Substitutions in a minibinder against a Myxococcota cyclic nucleotide-binding domain

The starting design was an 83-residue helical minibinder that laid its first and third helices against its target, a cyclic nucleotide-binding domain-containing protein from Myxococcota. All structures and binding effects described here were computed, not measured.

Target sequence: MENLERVVKAHPFAADLPQEHLSVLACCARNVRRPTGEFLFKEGNEAGRFYLIRKGRVALEVHVPGRGAIQVESVGAGGVLGFSWLFPEHRWTLDARAMESVVALEFDATCLLPKMDQDPALGYALIKPLTRELYKRLSRVRLSRLDVYGDGKAGAP

Starting design: DEKVEELKELLMIIDELMKFLEYEERKKGGKPSPDPIKWAKKVRRKLKKFIKKNKDVTNEDIKELVELLKKFIKEILKVLKAN

Binder helix 1 ran along the target from Y124 to R145, helix 3 reached from target P120 to F87, and the binder's last residue sat among target F41, W92 and L94. Each variant was built on, and compared with, the best design so far, called the reference. Substituted residues are the binder's; the partners they contact are the target's.

1. L69->V + N83->S altered a contact with target I127 and the terminal residue, which touched F41, W92 and L94. Predicted binding was essentially unchanged. Valine still reached I127 and serine kept the terminal hydrogen bonds, suggesting that both sites tolerated smaller side chains.

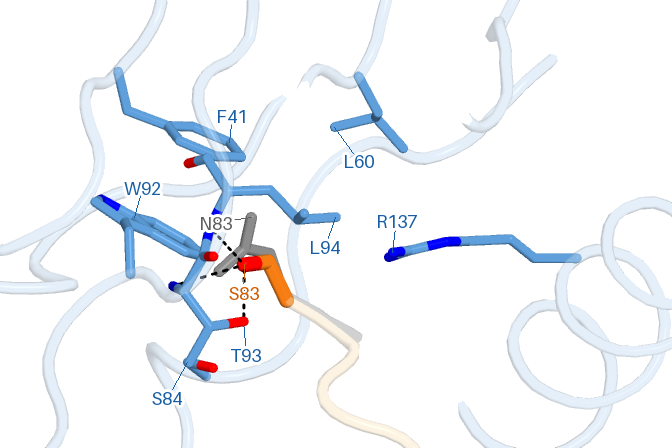
N83->S near target F41, W92 and T93, with the old side chain gray, the new one orange and target residues blue. Throughout, dashed lines are the polar contacts of just the one model drawn; only those that persist from model to model count as bonds in the text.

2. K70->R + L77->H replaced a lysine that grazed the target and a leucine resting on F83 and F87. The binder was predicted to bind far less readily. Arginine formed a salt bridge with D117, but histidine lost F87 and the binder's terminus lost contacts. A polar ring probably suited this aromatic patch poorly.

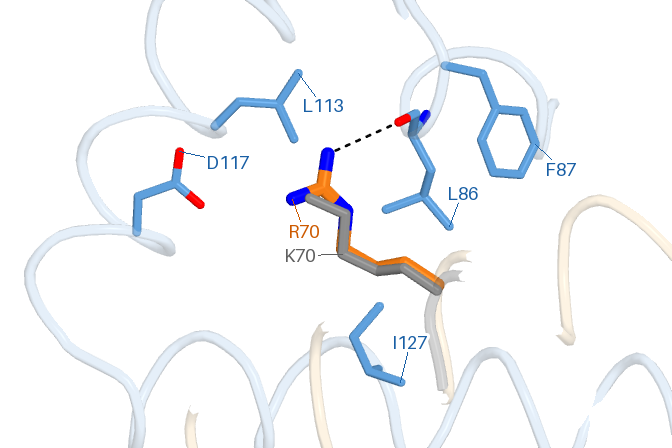
K70->R near target L86, D117 and I127.

3. K27->Y + I73->Q changed a lysine near the like-charged R145 and an isoleucine set among L86, F87, I127 and L134. Modelling suggested much poorer binding. Tyrosine only brushed the target. Glutamine hydrogen-bonded to I127 and T131 but left L86 and F87, plausibly a poor exchange in a hydrophobic pocket.

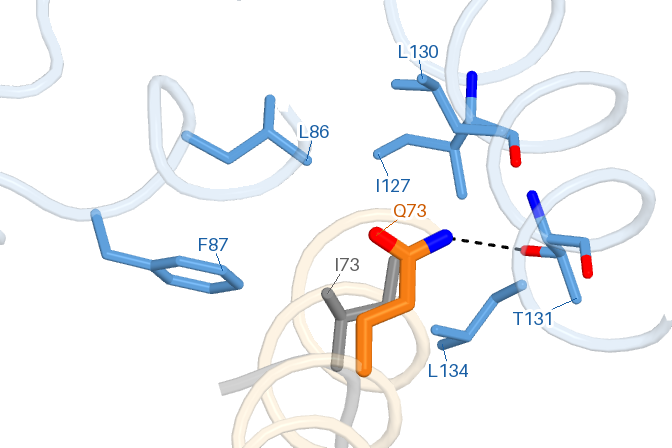
I73->Q among target L86, F87, T131 and L134.

4. L10->M + K70->E replaced a leucine against Y124 and T131 and reversed the charge of the grazing lysine. The variant looked neither better nor worse in predicted binding. Methionine lay against K128 and T131, and glutamate against F87, so both positions seemed permissive.

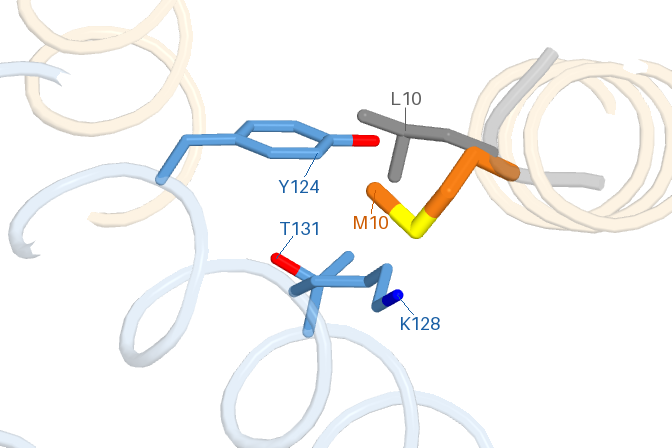
L10->M near target Y124, K128 and T131.

5. L7->I + F20->V altered contacts with target Y124 and with L138 and R142, respectively. Computed complex formation showed no real difference. Isoleucine nearly left Y124, while valine kept both partners, implying that position 20 did not need a ring.

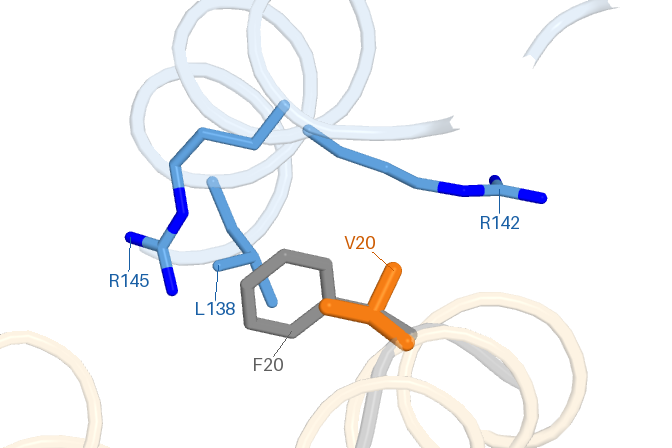
F20->V near target L138 and R142.

6. L17->Y + I73->E changed a leucine on target L138 and the pocket isoleucine. The binder was expected to bind less readily. Tyrosine added hydrogen bonds to the backbone of L134 and Y135. Glutamate bonded to T131 but lost L86, F87 and I127, and burying its charge was probably costly.

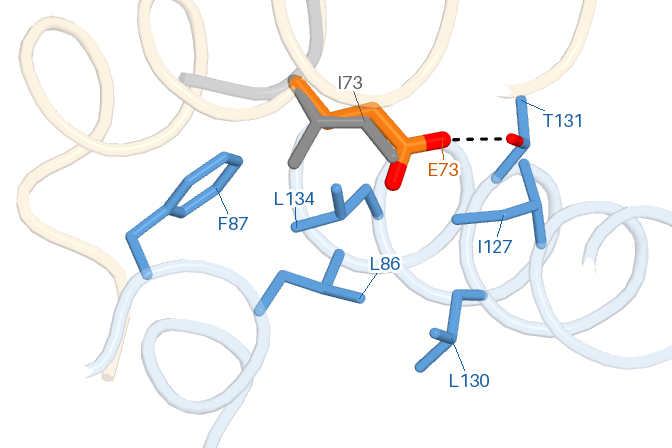
I73->E among target F87, I127, T131 and L134.

7. V66->T + I73->V changed a valine lying on G123 and Y124 and shortened the pocket residue. The prediction pointed to poorer binding. Threonine hydrogen-bonded to the Y124 backbone, while the new valine retained only F87 and L134. Either added polarity or an underfilled pocket could have been responsible.

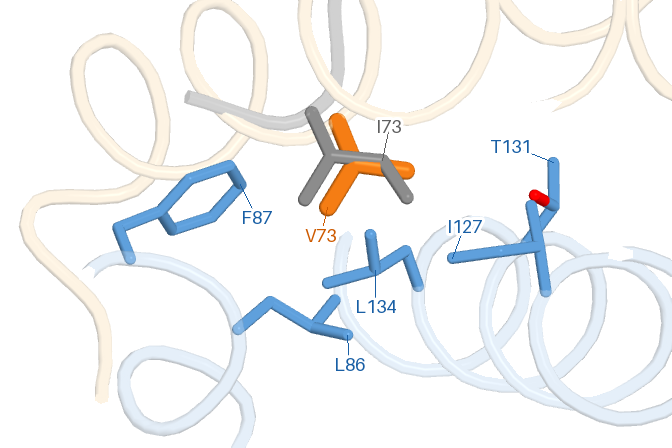
I73->V among target L86, F87, I127 and L134.

8. K63->I + E67->I replaced a lysine on target P120 and a glutamate near the like-charged D117. The variant was modelled as a worse binder than the reference. Position 63 still met P120 and position 67 made no lasting contact, leaving the loss unexplained.

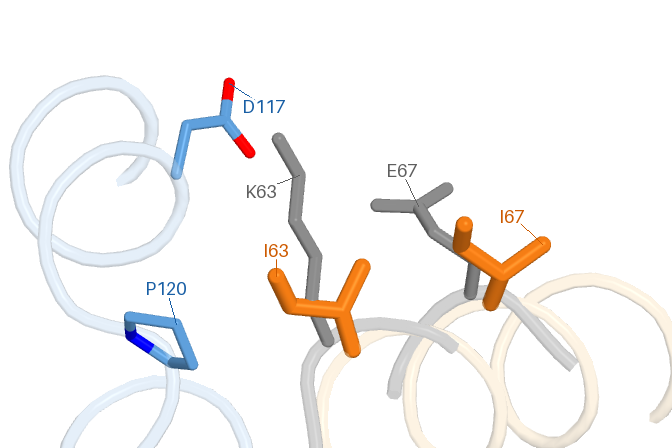
K63->I + E67->I near target D117 and P120.

9. E6->Q + I73->E neutralized a glutamate against target K128 and again put a charge at the pocket position. The predicted consequence was a large loss. The model could not place the binder reliably, so no new contacts could be read, but the result fitted the earlier polar substitutions at 73.

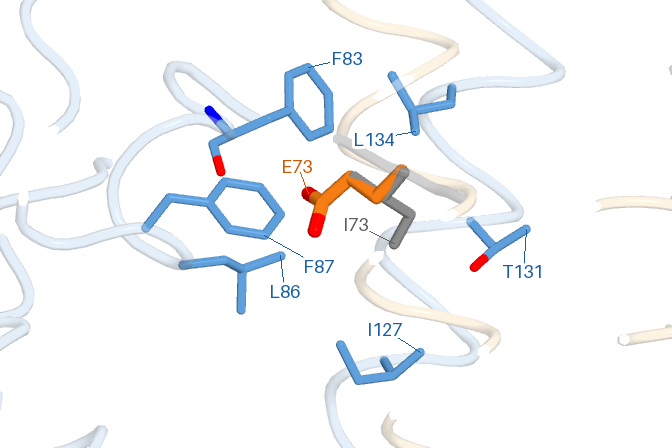
I73->E near target F87, I127 and L134, with the variant laid onto the earlier design's pose.

10. I13->L + E24->I altered a contact with R132 and Y135 and a glutamate paired with R145. The binder was predicted to engage the target less readily. Leucine kept its partners and added T131, while isoleucine gave up the salt bridge. Altered shape at 13 or lost charge at 24 might have mattered.

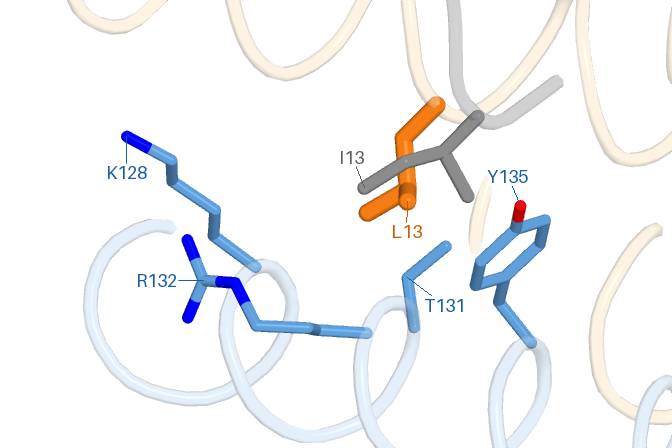
I13->L near target T131, R132 and Y135.

11. E16->W + L77->F enlarged the residues on target Y135 and on F83 and F87. Computation suggested poorer binding. Tryptophan spread onto L138, S139 and P157, and phenylalanine kept both partners, but binder L17, F20 and N83 each lost a contact. The added bulk may have displaced them.

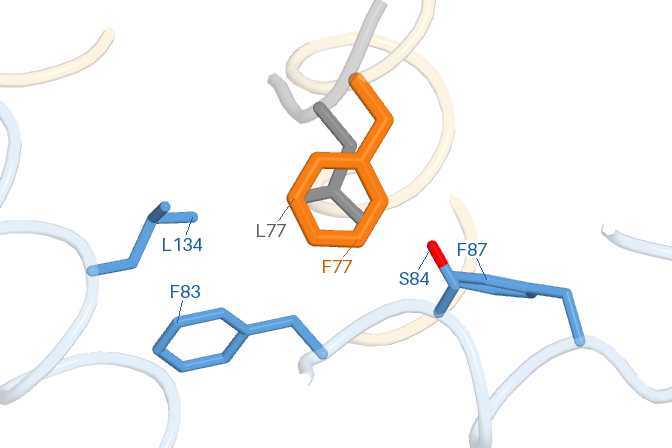
L77->F near target F83 and F87.

12. E24->R + I73->V reversed the charge facing target R145 and again shortened the pocket isoleucine. The variant looked worse than the reference in predicted binding. Arginine found no stable partner, and valine again missed L86 and I127, consistent with an underfilled pocket.

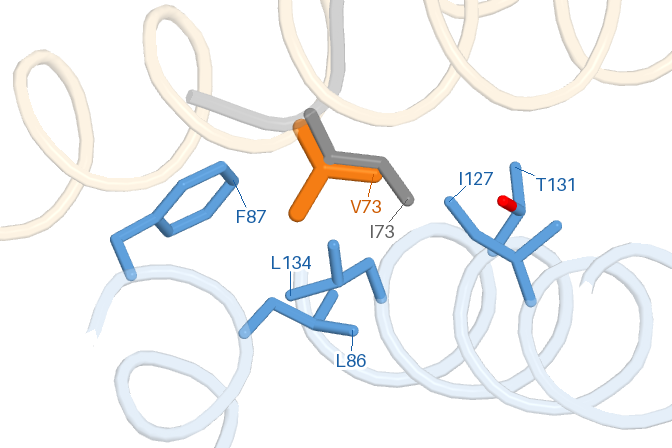
I73->V near target L86, F87 and I127.

13. E24->K + N83->S changed the partner of target R145 and the terminal residue beside W92. Modelled complex formation was about the same. Serine behaved as before and lysine made no persistent contact. The salt bridge thus appeared dispensable, shifting suspicion toward I13->L and I73->V in variants 10 and 12.

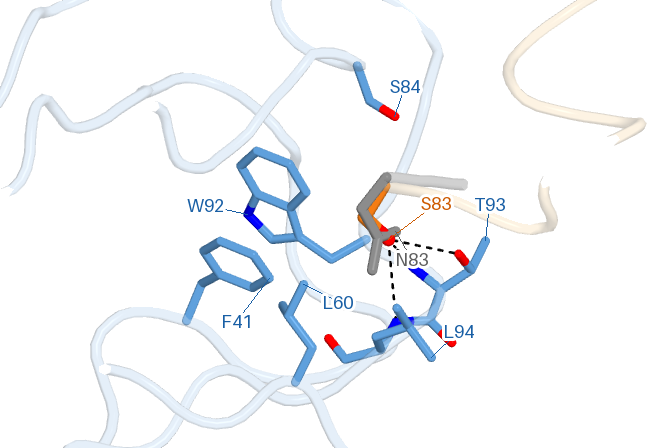
N83->S near target S84, W92 and T93.

14. E67->Y + N83->Q replaced the glutamate near target D117 and lengthened the terminal side chain. The binder was predicted to bind more readily, and this variant became the reference. Tyrosine made no lasting contact but removed a like charge; glutamine kept the hydrogen bonds and reached L60. Either could have helped, although removing that charge had brought no gain in variant 8.

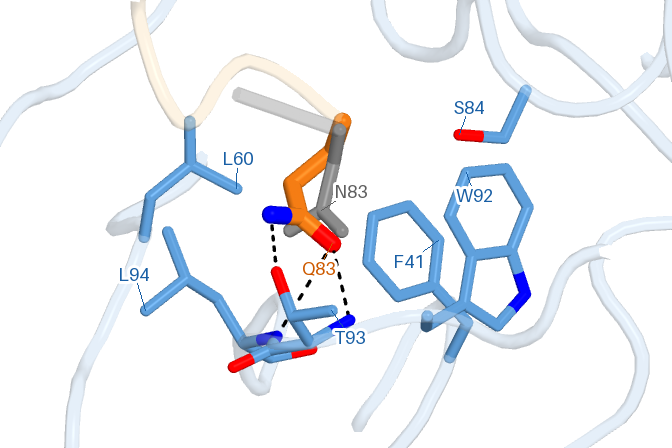
N83->Q among target F41, L60, W92 and L94.

15. E16->F + K74->H changed a glutamate that lay on Y135, now also paired with R142, and a lysine against F87 and H90. The calculation indicated poorer binding. Histidine kept both partners. Phenylalanine touched more surface but lost the salt bridge, and binder Q83 lost its bonds to target T93. As in variant 11, a ring at 16 may have disturbed the fit.

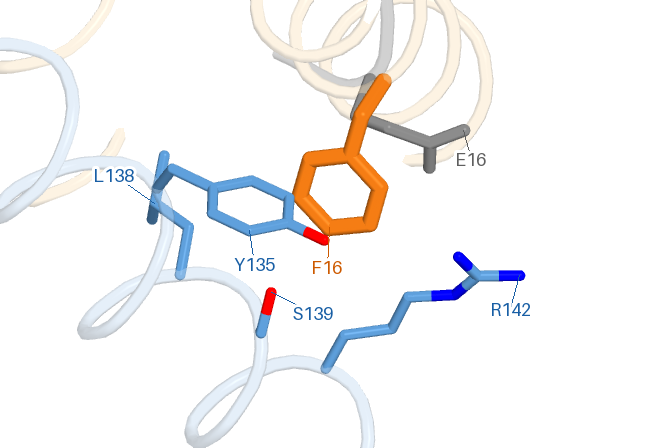
E16->F near target Y135, L138 and R142.

16. E6->D + E9->D shortened the glutamates paired with target K128 and R132. In predicted binding, the variant looked level with the reference. Both aspartates paired with K128, suggesting that side-chain length mattered little here.

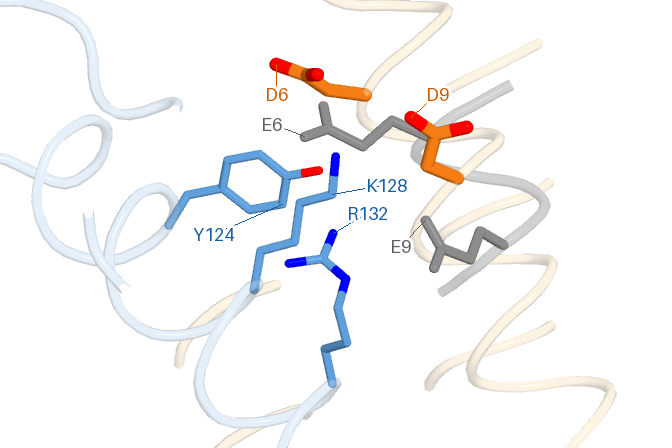
E6->D + E9->D near target Y124, K128 and R132.

17. E9->W + V66->T replaced the partner of target R132 and the valine on G123 and Y124. The computed result was a loss in complex formation. Tryptophan only skimmed R132 and threonine kept just G123, so the lost salt bridge or reduced hydrophobic packing could have accounted for it.

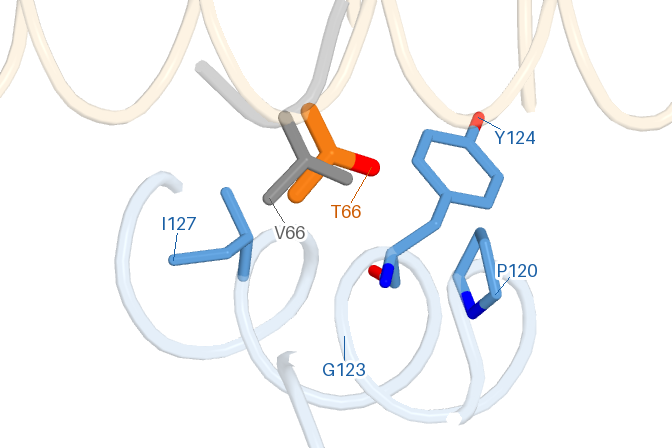
V66->T near target G123, Y124 and I127.

18. L10->F + A82->I enlarged the leucine on Y124 and T131 and an alanine with only glancing contacts. The binder was expected to bind more readily, and this variant became the reference. Phenylalanine lay against K128 and T131, isoleucine met L134, R137 and L138, and binder K81 engaged target T93 and L94. Fuller packing was a likely cause, though neither substitution was isolated.

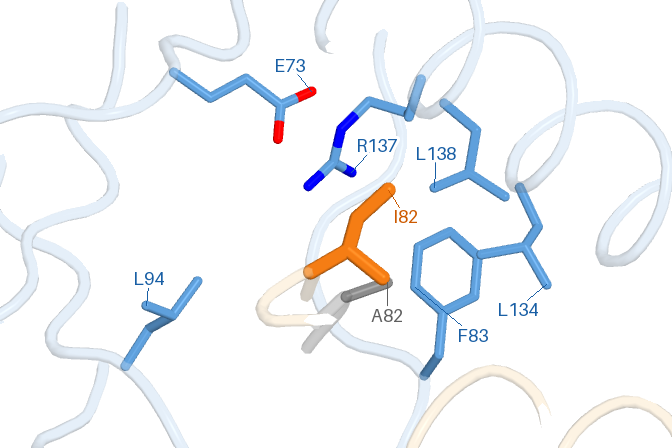
A82->I near target L134, R137 and L138.

19. L17->I + K70->R changed residues then resting on target Y135 and on F87 and I127. Modelling suggested unchanged binding. Isoleucine added L138 and arginine again paired with D117, while a few contacts elsewhere lapsed. This tolerance of arginine pointed to L77->H as the likelier problem in variant 2.

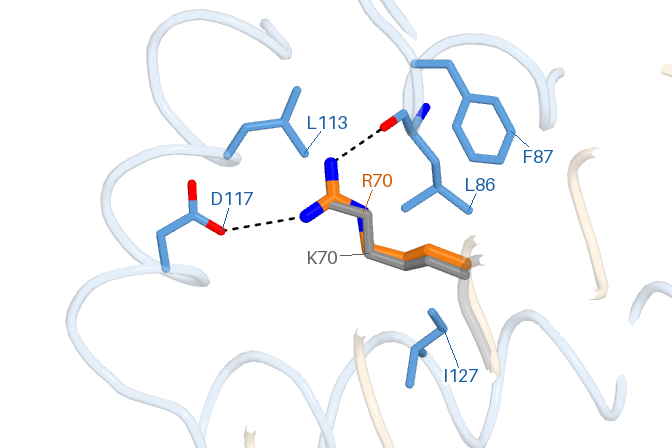
K70->R near target L86, F87 and D117.

The best design was variant 18, carrying L10->F + E67->Y + A82->I + N83->Q. It was predicted to bind better than the start, with a confidently modelled interface.

Final design: DEKVEELKEFLMIIDELMKFLEYEERKKGGKPSPDPIKWAKKVRRKLKKFIKKNKDVTNEDIKELVYLLKKFIKEILKVLKIQ

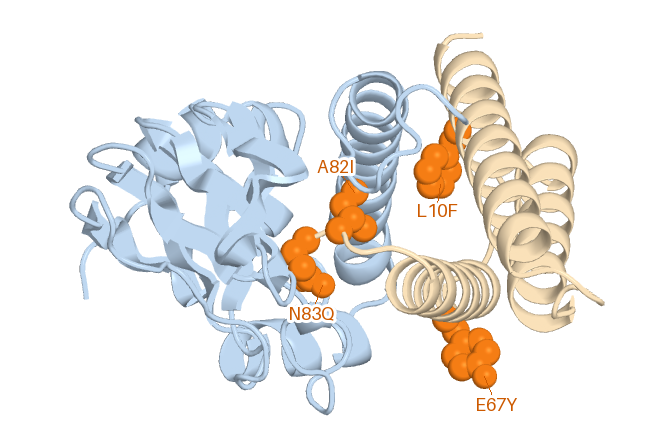
The whole final complex, with the target pale blue, the binder pale orange and side chains that differ from the start as orange spheres.

The predictions favored a hydrophobic helix 3, with isoleucine at binder position 73 among target L86, F87, I127 and L134, leucine at 77 against F83 and F87, and valine at 66 on G123 and Y124. On helix 1, they favored a large nonpolar residue at 10, isoleucine at 13 and acids at 6 and 9 facing target K128 and R132. The best tail placed isoleucine at 82 against target L134 and L138 and a hydrogen-bonding glutamine at 83 beside W92 and T93. Charge at binder positions 24 and 70 seemed to matter little. Although substitutions always came in pairs, the predictions argued against polar or smaller residues at 73, rings at 16 or 77, and threonine at 66, even where these added contacts or hydrogen bonds.